# A nanobody against an Rrf2 family regulator

The target is an Rrf2 family transcriptional regulator from a Flavobacteriales bacterium, possibly a single domain of it. The site is mostly helical, with loops at its edges, and brings together residues from both ends of the chain.

Target sequence: MFSKTCEYAFRATVVVATASAKGGRLTLGDIAEQTAAPTAFTAKVLQDLVRAGILTSRRGPNGGFDLPPKVARTVNLRMIMEAIGDVDMDTACVMGLKECRASEPCPLHHEFIQMKNELARVLDNTYVHGLVDALNNGTTHLKR

Starting nanobody: EVQLVESGGGLVQAGGSLRLSCVASGINTKLLNMAWYRQPPGNERDWVATIVLVLTLYADSVKGRFTVSRDNAKNTLYLQMNSLEPEDTATYYCWDNVRDIWGQGTLVTVSS

This is the structural model for those sequences.
Amino acid sequence: MFSKTCEYAFRATVVVATASAKGGRLTLGDIAEQTAAPTAFTAKVLQDLVRAGILTSRRGPNGGFDLPPKVARTVNLRMIMEAIGDVDMDTACVMGLKECRASEPCPLHHEFIQMKNELARVLDNTYVHGLVDALNNGTTHLKR
Amino acid sequence: EVQLVESGGGLVQAGGSLRLSCVASGINTKLLNMAWYRQPPGNERDWVATIVLVLTLYADSVKGRFTVSRDNAKNTLYLQMNSLEPEDTATYYCWDNVRDIWGQGTLVTVSS
């Protein structure tokens, strides 16, 4: 299972990217309000995302956070997960399960491997722009 | 072979609630990237809600009224629909984005 910080980072990124697709920037306060999260916690997550190059921040009266649409086409969920330091997914059984190894397989070893592979596929292939497009267009998001 | 089967549709009065289910058969993996779509009579299929990993997203028209969830132990995706309006009348479909497969649909009719 993802950490609470990672879950929040996914949501905050989508919130910022949605505003960016409409040409806007969001302040720390805007993001904390829209995500119903404490300001200090939000600030920490946003700093990690900026440090990783996922979000851009600007100072000043028209400042805030944005995620340029061009960047949203290159950012997937794995990049967000790694930006906040939640990197143990590949070395442990995901979804709250213990680490499985081929040398000492648990009774559900093959199911855990399939779940781990499916999770990795979703992380690598779910891009921020696709989520934003669904939100902004309200149309069928059929795989082309 | 993987199949998705929706159920739980029916006739309900405006203001009422329904819970739709989408059961996946032939899958031994979790339903990690799933969505609900709906097709109103005579119209195109519209996006309703997405659940990808832990992230849930909703169309503006259903936000606050509908909740998507999943129970991986049962290989089932749910859509809880509250405060239904006549405009919610449609055939509802679940979609597995990973495998690009659709269910057969379940009809929801909301009477005024």

Residues are numbered sequentially along each chain, not by an antibody scheme. All structures and binding effects described here are predicted by computer; none is measured in a laboratory.

At the start, the binder's CDR1 lies along a target helix running through Met115, Glu118 and Val122, which CDR3 also reaches. CDR2 meets the target's Phe2, Phe10, Arg11 and Leu131, while framework residues rest against its C-terminal end. Each mutant is built on the baseline, the best design so far, and compared with it.

## The CDR2 tip and its CDR1 neighbours

The first mutant is L53S, in CDR2, and its predicted affinity is lower. In the baseline, the binder's Leu53 sits against a hydrophobic patch formed by the target's Phe2, Leu119, Val122 and Leu123. With serine there is no reliable model of the complex. A small polar side chain probably cannot cover this patch.

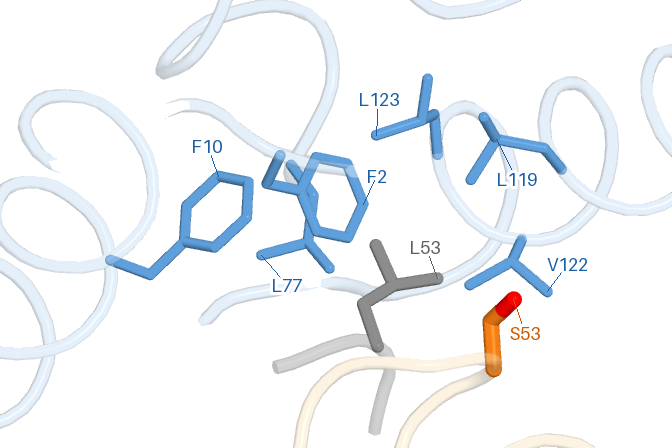
L53S near the target's Phe2, Leu119, Val122 and Leu123, with the old side chain gray, the new one orange and target residues blue. Each close-up shows one of several predicted models, with close polar atoms joined by dashes; the text counts only contacts that most of the models share.

N33Y, in CDR1, gives higher predicted affinity. The binder's Asn33 touches the target's Val122, whereas tyrosine lies against Thr126, and the binder's Thr29 gains a hydrogen bond to the target's Glu118. The ring may offer a broader packing surface and help seat the loop. This mutant becomes the baseline.

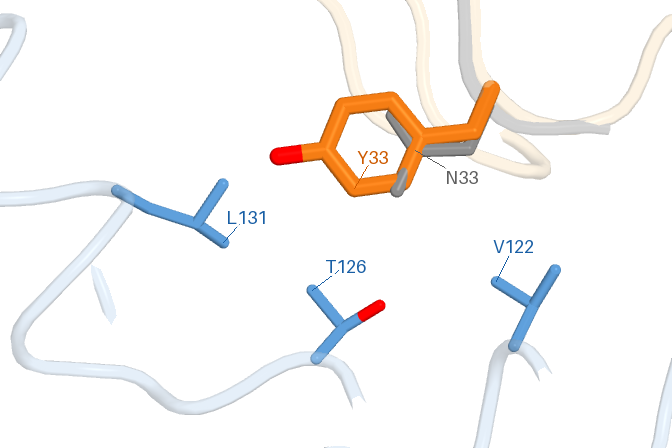
N33Y with the target's Val122, Thr126 and Leu131.

Combining L32R and Y33N in CDR1 with V54Y in CDR2 makes predicted affinity far lower. In the baseline, binder Leu32 rests on the target's Glu118, Leu119 and Val122, and binder Val54 on Glu7. The mutant has no dependable placement. It gives up the tyrosine at 33, brings a charge to a partly hydrophobic surface and enlarges position 54, and these effects cannot be separated.

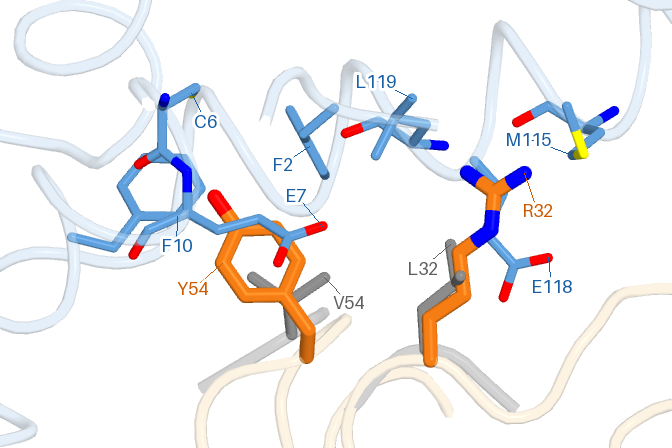
L32R and V54Y overlaid on the baseline pose, near the target's Phe2, Glu7, Glu118 and Leu119.

Next come L53K, V54G and Y58A, all in CDR2. Predicted affinity is much lower, and the binding mode is uncertain. Lysine puts a charge where leucine meets the hydrophobic patch, glycine removes the side chain facing the target's Glu7, and alanine replaces a tyrosine that only grazes its Leu135. Lysine is a reasonable suspect, since burying a charge is costly, but it is not tested alone.

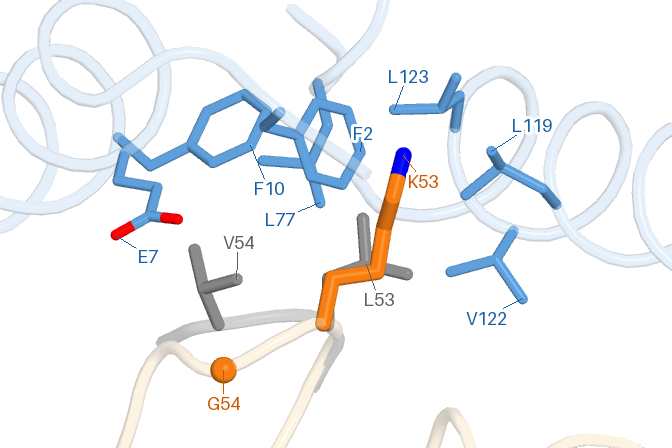
L53K and V54G overlaid on the baseline pose, near the target's Phe2, Glu7, Leu119 and Val122.

With L32T, Y33W and L53A, predicted affinity is again far lower, and no convincing complex forms. Both binder leucines contact the target's Leu119 and Val122, so shrinking them plausibly leaves that surface poorly covered. The effect of the larger ring at 33, by the target's Thr126, remains unknown.

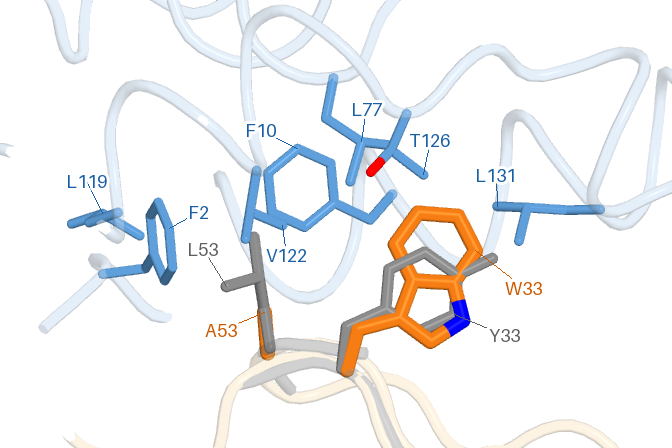
Y33W and L53A overlaid on the baseline pose, near the target's Phe2, Leu119, Val122 and Thr126.

The single CDR2 mutation L55N yields much lower predicted affinity. The binder's Leu55 lies against the target's Phe10 and Arg11, while the asparagine mutant cannot be placed with confidence. Asparagine is close to leucine in size, so polarity is the likely problem. An arginine has a hydrocarbon stem, which can make a good partner for leucine.

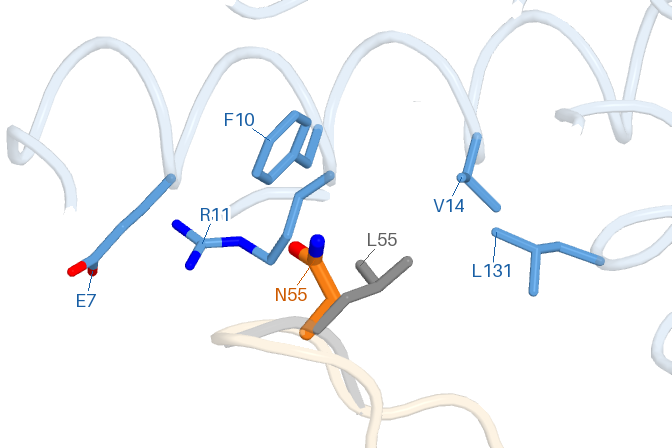
L55N overlaid on the baseline pose, near the target's Phe10, Arg11 and Val14.

## Around the Glu118 helix

A mutant carrying K30A and L32W in CDR1 and Y58L in CDR2 has higher predicted affinity. The binder's Trp32 keeps the leucine's contacts with the target's Glu118, Leu119 and Val122, and extends to Met95 and Met115. Binder Ala30 only brushes Met115, on which lysine rested, and position 58 stays marginal to Leu135. The broad indole ring is the most plausible source of the gain, though it is not isolated. All three mutations enter the baseline.

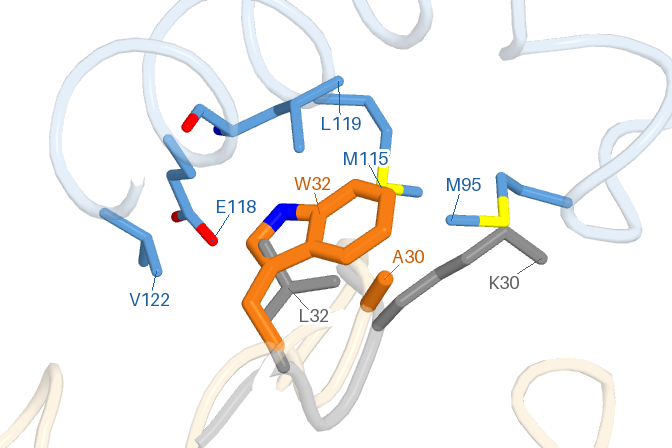
L32W and K30A with the target's Met95, Met115, Glu118, Leu119 and Val122.

For N28L in CDR1 with V52A and L53Y in CDR2, predicted affinity is far lower and the model is unreliable. Leucine cannot make the side-chain hydrogen bonds available to binder Asn28, which bonds to the target's Gln114. Alanine trims a valine in light contact with the target's Leu77, Val122, Thr126 and Leu131. Tyrosine may be too bulky for the patch under position 53, but any of these changes could contribute.

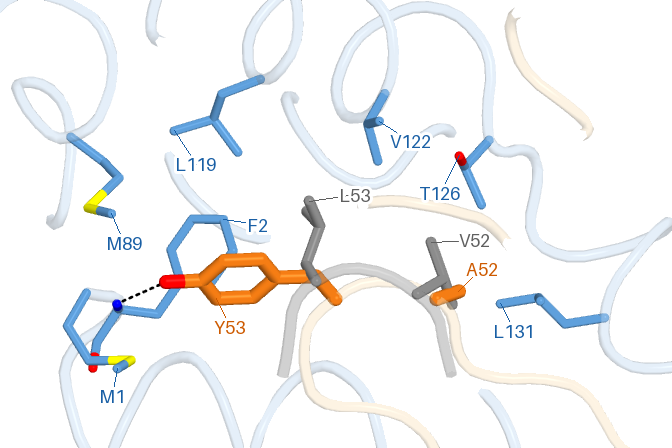
L53Y and V52A with the target's Phe2, Leu119, Val122, Thr126 and Leu131.

Predicted affinity is also much lower for N28I and Y33F with the CDR3 mutation R99F. The baseline has a hydrogen bond from binder Asn28 to target Gln114, Tyr33 against target Thr126, and a salt bridge from binder Arg99 to target Glu118. The mutant, which has no trustworthy pose, strips a polar group from each position. Losing the salt bridge may well matter, but the blame cannot be assigned.

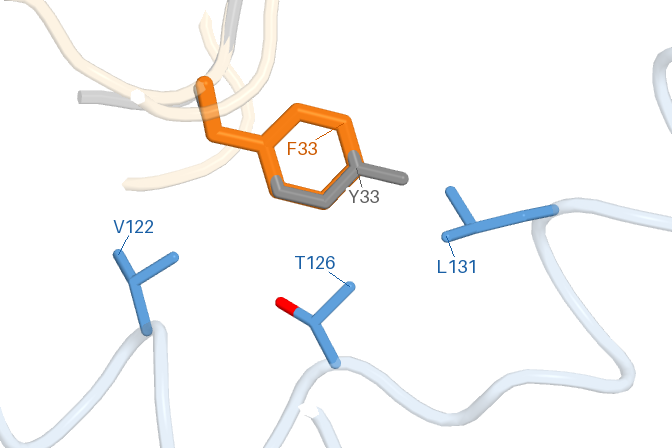
Y33F overlaid on the baseline pose, near the target's Val122, Thr126 and Leu131.

## The CDR2 flank and position 33

L55R on its own gives far lower predicted affinity, with no settled binding mode. Binder Leu55 rests on the target's Arg11, so arginine would bring like charges together. Taken with L55N, this suggests that the position needs a nonpolar side chain.

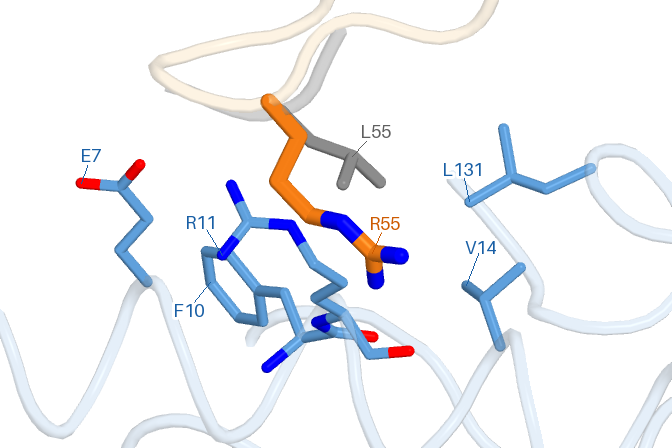
L55R overlaid on the baseline pose, near the target's Glu7, Phe10 and Arg11.

When N28I and Y33Q are joined by L57Y in CDR2, predicted affinity is much lower and the placement doubtful. The mutations remove the binder's asparagine at Gln114 and its ring at Thr126. They also put a larger, more polar side chain where binder Leu57 meets the target's Leu131 and Leu135. Each is a possible cause.

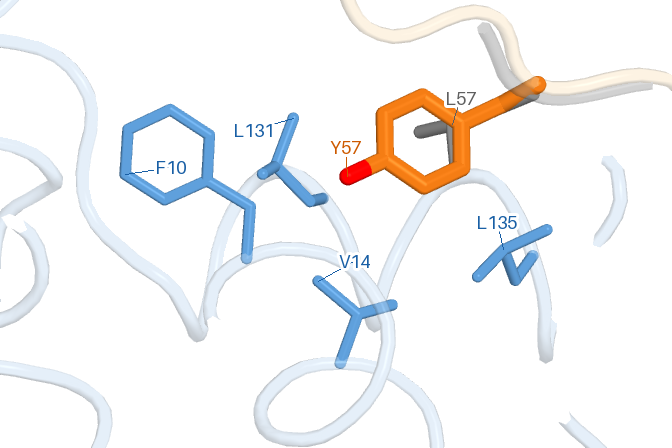
L57Y overlaid on the baseline pose, near the target's Leu131 and Leu135.

The Y33H mutant has far lower predicted affinity. The nanobody adopts a different pose: where Tyr33 lies on the target's Thr126, histidine touches and hydrogen-bonds to its Glu7. A smaller, more polar ring apparently does not hold the original arrangement. A new hydrogen bond is therefore not, by itself, evidence of a better interface.

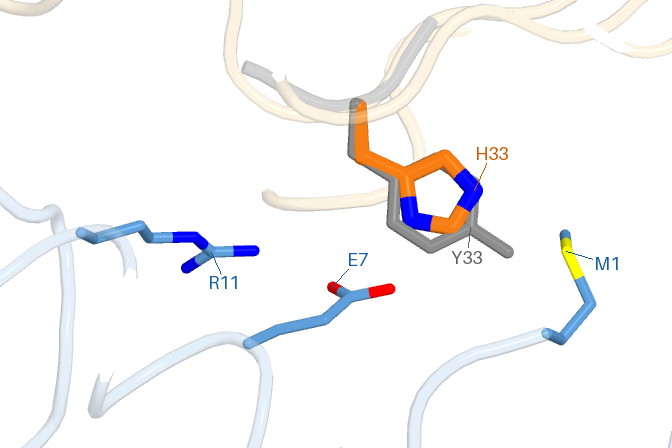
Y33H, with the baseline binder overlaid on the mutant's pose, near the target's Met1, Glu7 and Arg11.

## The rim, CDR3 and the Phe2 patch

Together, N28T in CDR1 and T56L and L58I in CDR2 give higher predicted affinity. Binder Thr28 only skims the target's Gln114, giving up the hydrogen bond. Position 56 has no consistent target contact before or after, and 58 remains marginal to Leu135, so these contacts do not explain the gain.

The interface does shift elsewhere. Binder Trp32 gains a hydrogen bond to target Glu118, and binder Leu55 reaches target Val14. Meanwhile, Leu53 loses the target's Leu123 and Val54 loses its Phe2. The mutations may act indirectly, by adjusting how the loops sit. This mutant is the new baseline.

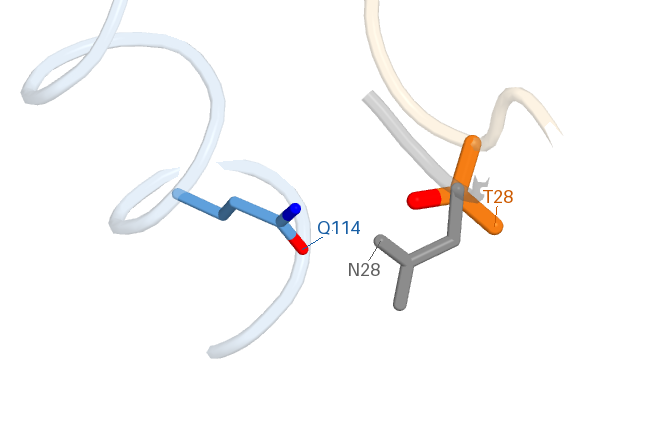
N28T beside the target's Gln114.

V98N, in CDR3, leaves predicted affinity much lower. The binder's Val98 sits against the target's Glu118, next to the Arg99 salt bridge, and the asparagine mutant gives no credible complex. Valine's compact nonpolar shape may support both this contact and the loop's conformation.

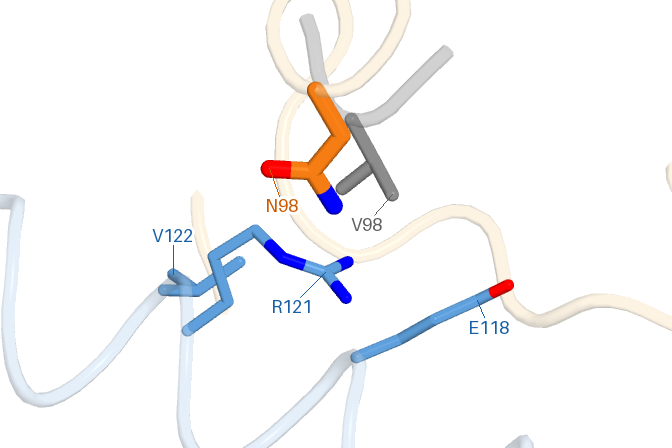
V98N near the target's Glu118, Arg121 and Val122.

With L53G, predicted affinity is far lower and the pose uncertain. Glycine removes the binder side chain that covers the target's Phe2, Leu119 and Val122, and it makes the backbone more flexible. As with serine, the likely cost is lost hydrophobic packing.

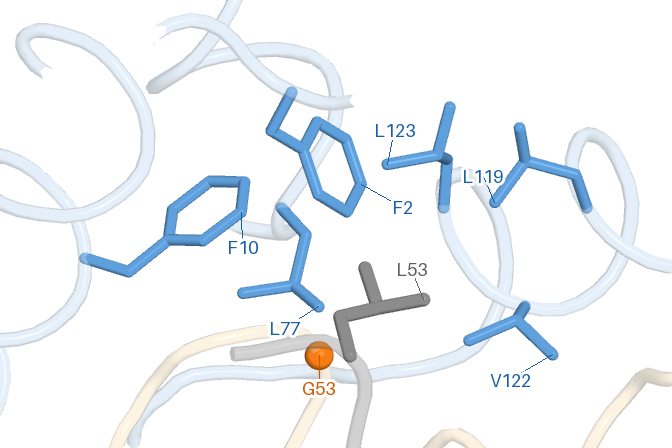
L53G near the target's Phe2, Leu119, Val122 and Leu123.

## What this target wants from a binder

The best design carries N28T, K30A, L32W, N33Y, T56L and Y58I, the last by way of leucine. Its interface is modelled with confidence, and its predicted affinity is far higher than that of the starting nanobody.

Final nanobody: EVQLVESGGGLVQAGGSLRLSCVASGITTALWYMAWYRQPPGNERDWVATIVLVLLLIADSVKGRFTVSRDNAKNTLYLQMNSLEPEDTATYYCWDNVRDIWGQGTLVTVSS

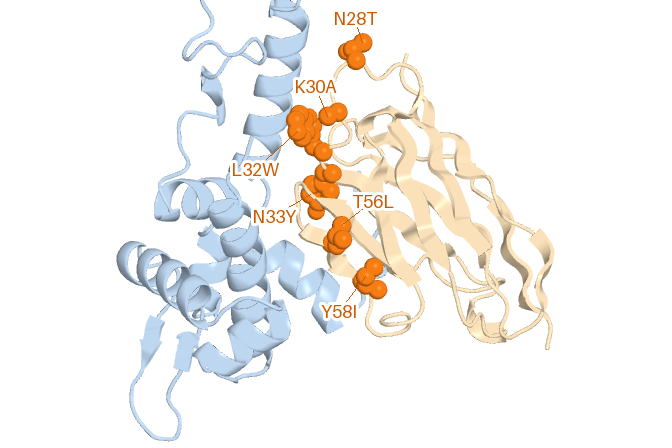
The final complex, with the target pale blue, the binder pale orange and side chains that differ from the start as orange spheres.

The predictions favor leucines in CDR2: Leu53 on the target's Phe2, Leu119 and Val122, and Leu55 on its Phe10, Arg11 and Val14. Binder Leu57, on Leu131 and Leu135, fits this pattern but is never varied alone. In CDR1 they favor tyrosine at 33 and, as part of a combined change, tryptophan at 32 across the target's Met115, Leu119 and Val122.

The target's Glu118 is the polar hub, with hydrogen bonds from binder Thr29 and Trp32, a salt bridge from Arg99 and packing from Val98. Framework Trp47 and Trp102, never varied, cover the target's Leu135 and Leu142 respectively. Binder positions 28, 30, 56 and 58 make little contact in the final design and appear to allow some change.

The predictions argue against tiny or polar residues at 53, polar or positive ones at 55, histidine at 33 and asparagine at 98.